Side-chain edits in an antibody Fv against ribosome hibernation promoting factor

The target was bacterial ribosome hibernation promoting factor: METHFTFRNMEPSDSAKEHVLKKMKKFQKYLIKPTRSTVILSTDRFLKQCEIAVIDNGHEYVGVESNQDMYVAIDKAVDKITTQLKKAKEKIKDHKKS

The starting Fv, numbered sequentially along each chain (H: marks heavy, L: light, and target residues have no prefix), was: VH: QVQLQESGPGLVKPSETLSLTCTVSGFSVTDFNLHWVRQAPGKGLEWLGVITVGGSTDYNTPFTSRLTISVDTSKNQFSLKLSSVTAADTAVYYCARETLLAFSHWGQGTLVTVSS VL: EIVLTQSPDFQSVTPKEKVTITCRASQSVLLQLHWYQQKPDQSPKLLIKHATELESGIPSRFSGSGSGTDFTLTINSLEAEDAATYYCQQTLSDPWTFGQGTKLEIK

Folding the sequences together gives this model.
């Protein structure tokens, strides 16, 4: 899965990229047919924002979070994606049992 | 199901304040960046501004002194107020949800006419 | 402010033909360019995001290409329902701006 980064209203940050990629491993086991992910990291005055979109098995999963700390925003956005992927995987298992 | 719906008066007198509300469903107004866009009759699209996740706002330059965008989380709505309107503010007003910097979902639009 | 100039302003087209619409930015927008379709009395509809990425639910006859300052929207086999006005939009720089629109009509 190729991950594309965009930085908006802030300088590109290799440490932020690395943190995102590290945290995205949290949901890797729930992926079925991942094709790409897109990450947007941005700053507006006092808040940092992280948006993550993942295309997996023909579906798009999106999480947007803001925090005063960019790394907290990243962690929360990853958690939002993880929850969505878990629910999607549970539905596939239920369909196979029926 | 993601839906957005604009509401408000269709007629506003010059010098008064245009006030619109966007009611959303299928998501929380606090979970996405939310925009207002307008289109004068027979003309193109004009970006007005955004309220971001976390509550920050940014407005297109001609509107910085007249435009306010705000959220009401209890009603799952966000709103636009444009003060001191003129006939040039006559347009269809759209609310839109941003995903990956693109406007993935739009309201149906509401025509606001500024006339005596 | 980044100005987006579309070409042509208007085109009368025959069904099943290939149609191209161009969008030129006054300065580079990298890949931060999106395409919308607007039918009469309807809200805009996202077709292409990030220059080349087809939005879910959009027919594969639509495609986008380009980067930097020069972008193209292509409809490979025009259908009657594709009669609409098409807009490009850049999101690299504030304020976000749209092209002036390209109106397609069926002959």

Nobody measured binding here; every structure and outcome came from computational prediction.

The first variant changed H:glycine 54 to leucine, and as I read the prediction, it was a loss for binding. The glycine, in CDR-H2, had only grazed Leu47 and Ser66, and with leucine the Fv could not be placed reliably. The loop may have needed glycine's small size or backbone freedom. The starting design remained the incumbent, meaning the best so far and the base for the next edit.

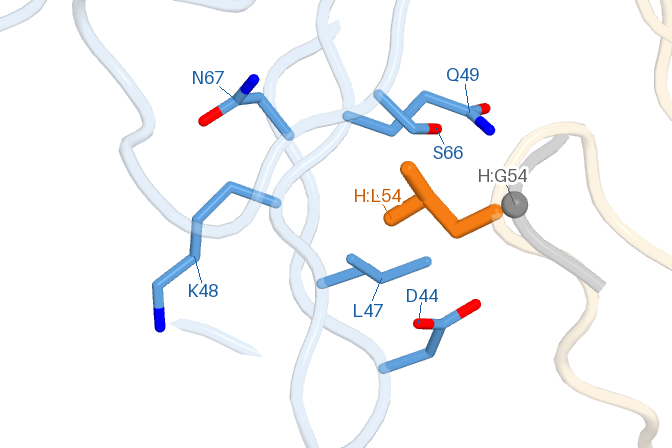
H:glycine 54 (gray) to leucine (orange), overlaid on the earlier pose, with target residues including Leu47 and Ser66 in blue. Only one of the repeated predictions is pictured each time, with dashes for its possible hydrogen bonds; a bond that most other predictions lack is treated as absent in the text.

Changing L:tryptophan 96 to glutamine appeared to improve predicted binding, and this variant became the incumbent. The CDR-L3 tryptophan had rested against Arg8. Glutamine hardly reached that residue, but L:Leu92 gained a backbone hydrogen bond to it. Removing the bulky ring perhaps let the arginine settle differently against the loop.

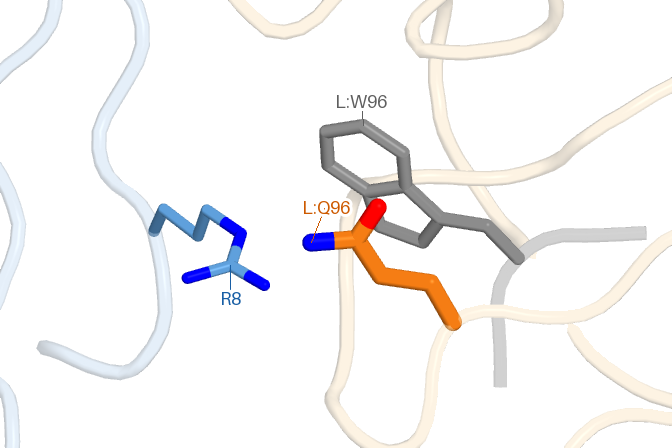
L:tryptophan 96 to glutamine, beside target Arg8.

With H:asparagine 33 changed to valine, the Fv was predicted to bind far less strongly. The CDR-H1 asparagine had hydrogen-bonded to Gln49 on a target strand. Valine's side chain could not make that bond, which may explain why no dependable complex emerged.

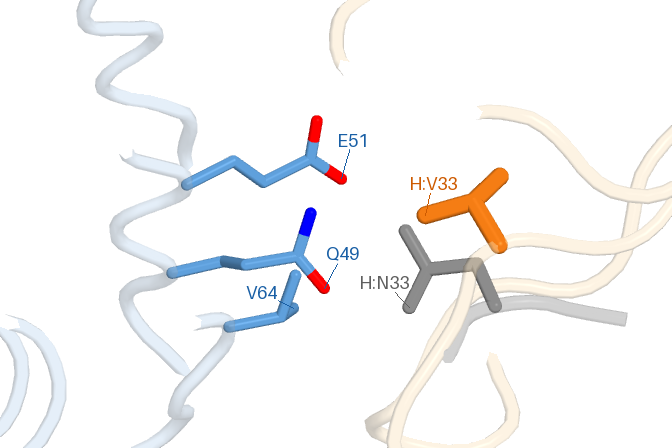
H:asparagine 33 to valine, with target Gln49, Glu51 and Val64.

Next came L:aspartate 94 to glutamine; the Fv was expected to bind about as before, and the incumbent stayed. A salt bridge to Arg8 dwindled to a glancing contact, and the backbone bond from L:Leu92 to Arg8 also went. Neither seemed essential, so I would not credit that bond alone for the earlier gain.

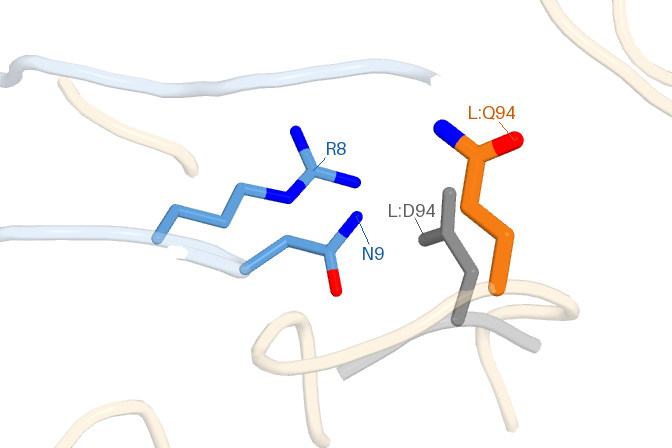
L:aspartate 94 to glutamine, with target Arg8 and Asn9.

My note on H:aspartate 31 to methionine read: predicted to be a much worse binder. This CDR-H1 aspartate had formed a salt bridge with Lys80 on a target helix. Methionine offered the lysine no countercharge, a likely reason the binding arrangement became uncertain.

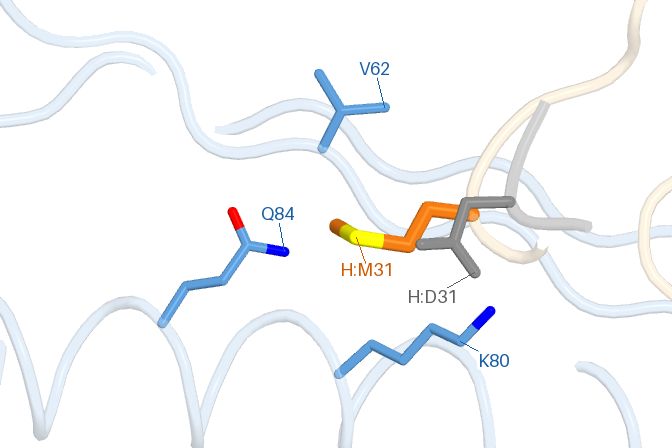
H:aspartate 31 to methionine, with target Val62, Lys80 and Gln84.

The way I saw it, H:asparagine 33 to leucine was a large loss for computed binding. Leucine was close to asparagine in size but could not hydrogen-bond to Gln49, and like valine it gave no trustworthy pose. Together, the two variants suggested that the polar amide was what mattered.

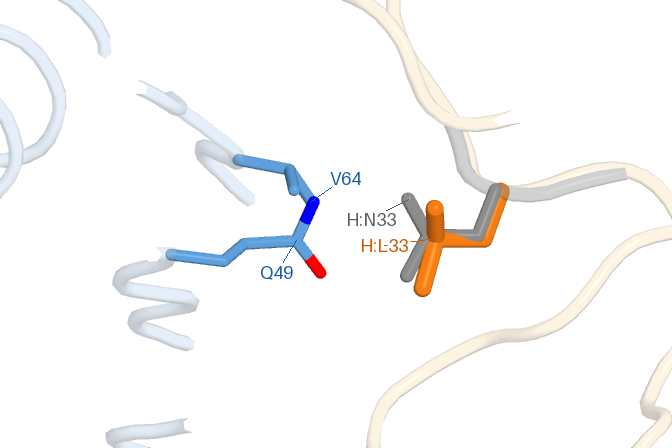
H:asparagine 33 to leucine, overlaid on the earlier pose, with target Gln49 and Val64.

Changing H:leucine 100 to phenylalanine appeared to impair modelled binding severely. This CDR-H3 leucine had nestled against Thr38, Ile40, Glu51 and Ala53 on the target's strands, with a backbone hydrogen bond to Glu51. With phenylalanine the model found no convincing placement, perhaps because the broad, rigid ring suited that patch poorly.

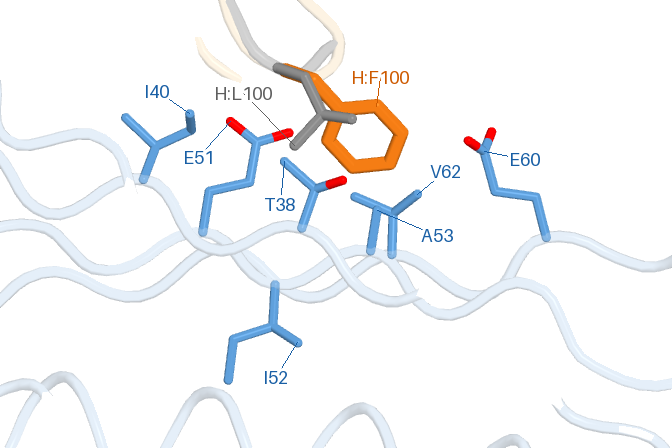
H:leucine 100 to phenylalanine, overlaid on the earlier pose, with target residues including Thr38, Ile40, Glu51 and Ala53.

Bearing the H:aspartate 31 to tryptophan edit, the Fv was predicted to bind far more weakly. The acid that had paired with Lys80 was gone, and the pose was again unreliable. A flexible chain and a large aromatic had now both fared badly here, pointing to the missing charge as the shared problem.

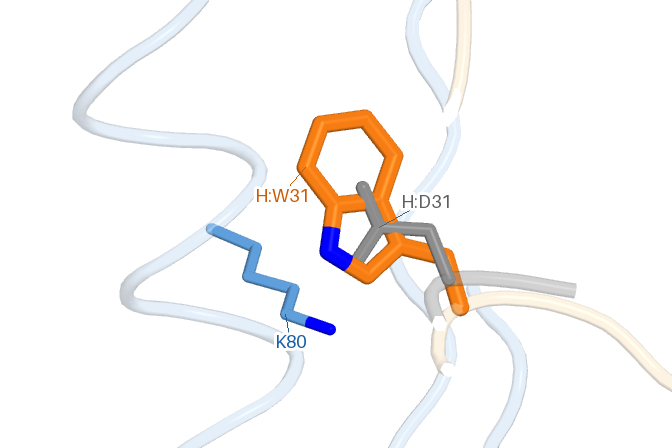
H:aspartate 31 to tryptophan, beside target Lys80.

Then came L:glutamine 32 to leucine; the Fv was now expected to bind much less readily. The CDR-L1 glutamine had both lain against Thr6 and hydrogen-bonded to it, whereas the leucine variant had no well-defined placement. Leucine presumably gave up the bond without supplying enough contact in return.

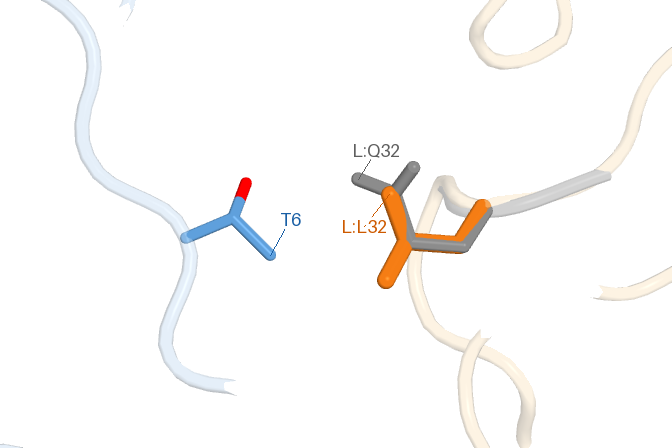
L:glutamine 32 to leucine, overlaid on the earlier pose, beside target Thr6.

I marked H:threonine 52 to arginine as a far better binder by prediction, and it became the incumbent. The CDR-H2 threonine had merely brushed Gln49, while the longer arginine reached Asp44 and formed a salt bridge. It also came near the positively charged Arg8, but the new pairing apparently outweighed any repulsion.

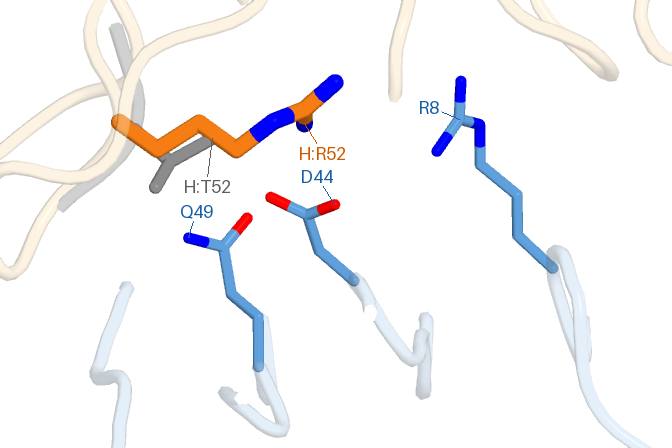
H:threonine 52 to arginine, with target Arg8, Asp44 and Gln49.

To my eye, L:leucine 30 to glutamate was a gain for predicted binding, and it was carried forward. Neither residue at this CDR-L1 position kept a consistent contact with the target, so the contacts did not explain the result.

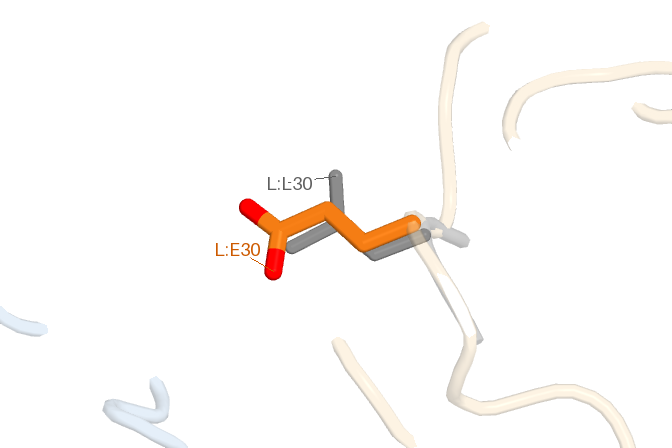
L:leucine 30 to glutamate, with no target residue near enough to draw.

Changing L:glutamine 32 to phenylalanine appeared to improve computed binding, giving a new incumbent. The hydrogen bond to Thr6 went, but the ring lay against both Thr6 and Arg8. Elsewhere, L:Leu92 gained a backbone hydrogen bond to Asn9, and L:Asp94 lost its salt bridge with Arg8. An aromatic face can interact favorably with arginine's flat, charged end, which may be why phenylalanine made up for the lost bond when leucine had not.

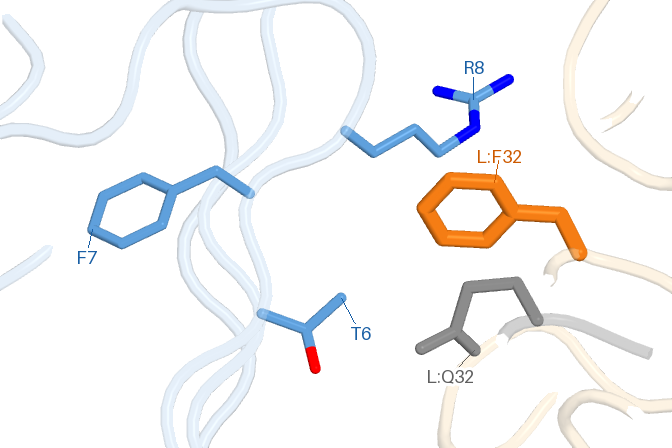
L:glutamine 32 to phenylalanine, with target Thr6, Phe7 and Arg8.

Carrying H:leucine 100 to phenylalanine, this time on the updated incumbent, the Fv was predicted to bind less strongly. The complex stayed well defined: the ring kept leucine's contacts, including the backbone bond to Glu51, and also touched Val39 and Ile52. The penalty was milder than before, but touching more residues evidently did not amount to a better fit.

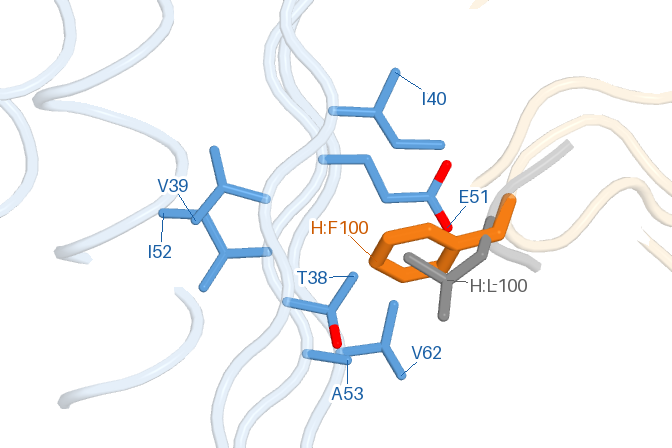
H:leucine 100 to phenylalanine, with target Thr38, Val39, Ile40, Glu51, Ile52, Ala53 and Val62.

Another variant took H:leucine 100 to isoleucine; the Fv was now modelled as binding far less readily. Isoleucine met the same target residues and kept the bond to Glu51, although L:Leu92 lost its backbone bond to Asn9. Branching closer to the backbone may have shifted how the Fv sat, but the contacts only partly explained so large a drop.

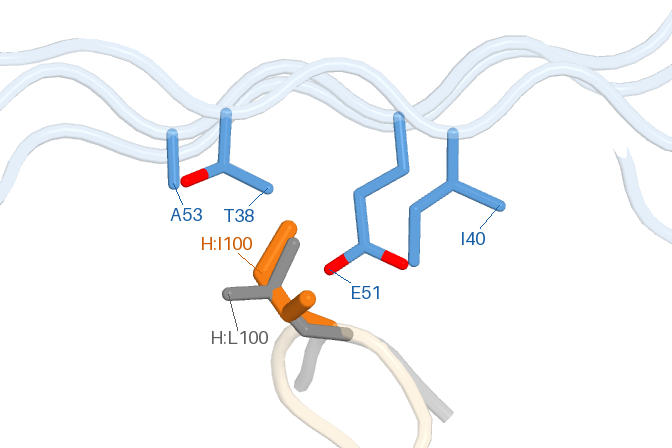
H:leucine 100 to isoleucine, with target Thr38, Ile40, Glu51 and Ala53.

I put H:serine 56 to glycine down as probably neutral for predicted binding, and the incumbent kept its serine. That CDR-H2 residue had only skimmed Leu47, and glycine made no lasting contact, so there seemed to have been little to lose.

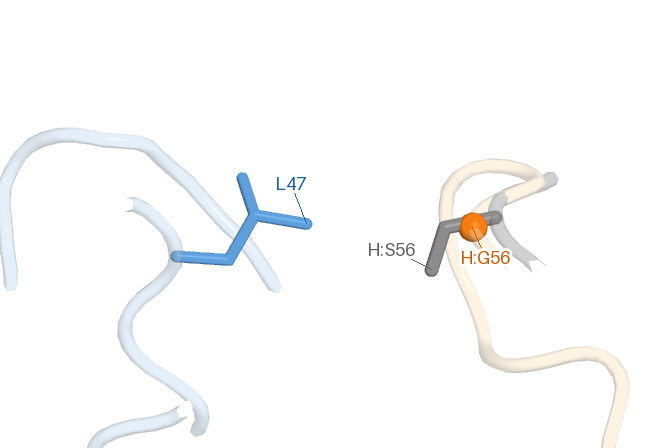
H:serine 56 to glycine, near target Leu47.

As I saw it, L:leucine 92 to tyrosine was a loss for modelled binding. The CDR-L3 leucine had made backbone hydrogen bonds to Arg8 and to Asn9, in a target loop, and tyrosine kept only the first. H:Thr99 picked up contact with Val62, apparently without making up the difference.

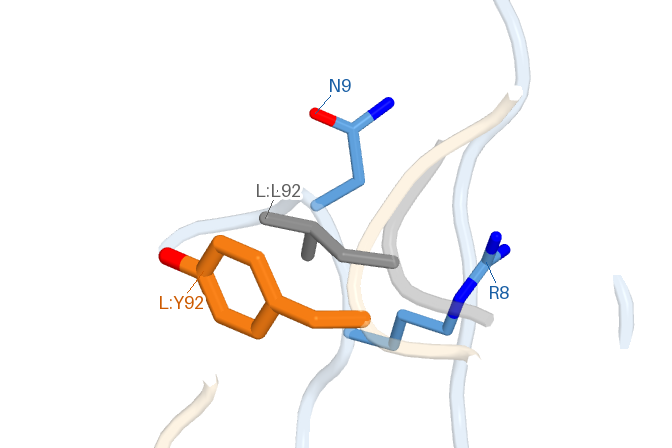
L:leucine 92 to tyrosine, with target Arg8 and Asn9.

Changing L:leucine 92 to phenylalanine appeared to impair predicted binding as well. Again the bond to Arg8 survived and the bond to Asn9 did not. Since both aromatics behaved alike, the likelier cause was the ring nudging the backbone out of position, rather than tyrosine's hydroxyl.

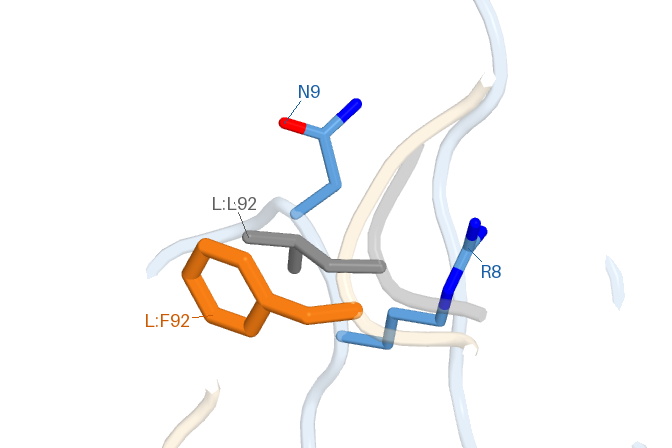
L:leucine 92 to phenylalanine, with target Arg8 and Asn9.

The best design overall combined H:threonine 52 to arginine, L:leucine 30 to glutamate, L:glutamine 32 to phenylalanine and L:tryptophan 96 to glutamine. Its interface was confidently modelled, and it was predicted to bind far better than the start. Its sequence was: VH: QVQLQESGPGLVKPSETLSLTCTVSGFSVTDFNLHWVRQAPGKGLEWLGVIRVGGSTDYNTPFTSRLTISVDTSKNQFSLKLSSVTAADTAVYYCARETLLAFSHWGQGTLVTVSS VL: EIVLTQSPDFQSVTPKEKVTITCRASQSVELFLHWYQQKPDQSPKLLIKHATELESGIPSRFSGSGSGTDFTLTINSLEAEDAATYYCQQTLSDPQTFGQGTKLEIK

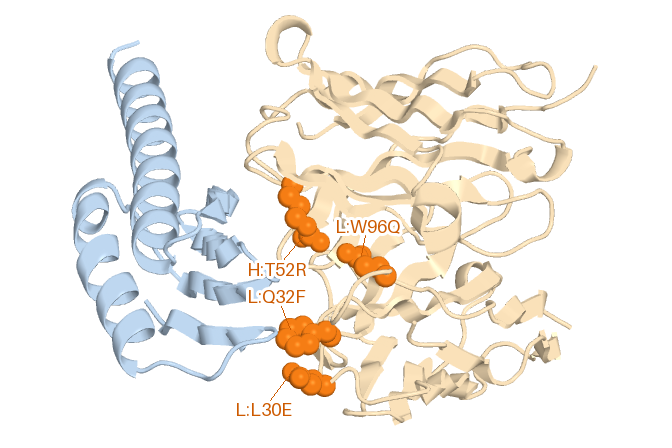
The whole final complex, with the target pale blue, the binder pale orange and the side chains that differ from the start as orange spheres.

For this target, the predictions favored a closely fitted hydrophobic contact on the strands, supported by specific polar partners. H:Leu100 covered the patch around Thr38, Ile40 and Ala53, where leucine beat both phenylalanine and isoleucine. H:Phe32, H:Val53 and H:Leu101 added packing and L:Glu53 paired with Arg36, though none of those was varied. The preferred polar partners were an acid at H:31 for Lys80, an amide at H:33 for Gln49, and a long, positive side chain at H:52 for Asp44.

Around Thr6, Arg8 and Asn9, the predictions favored phenylalanine at L:32, glutamine over tryptophan at L:96, and leucine at L:92 with its backbone bonds intact. Glutamate at L:30 was preferred for no visible reason, while L:94 and H:56 each tolerated the one edit tried. The predictions argued against hydrophobic replacements at H:31 and H:33, leucine at H:54 or L:32, and aromatic rings at H:100 or L:92.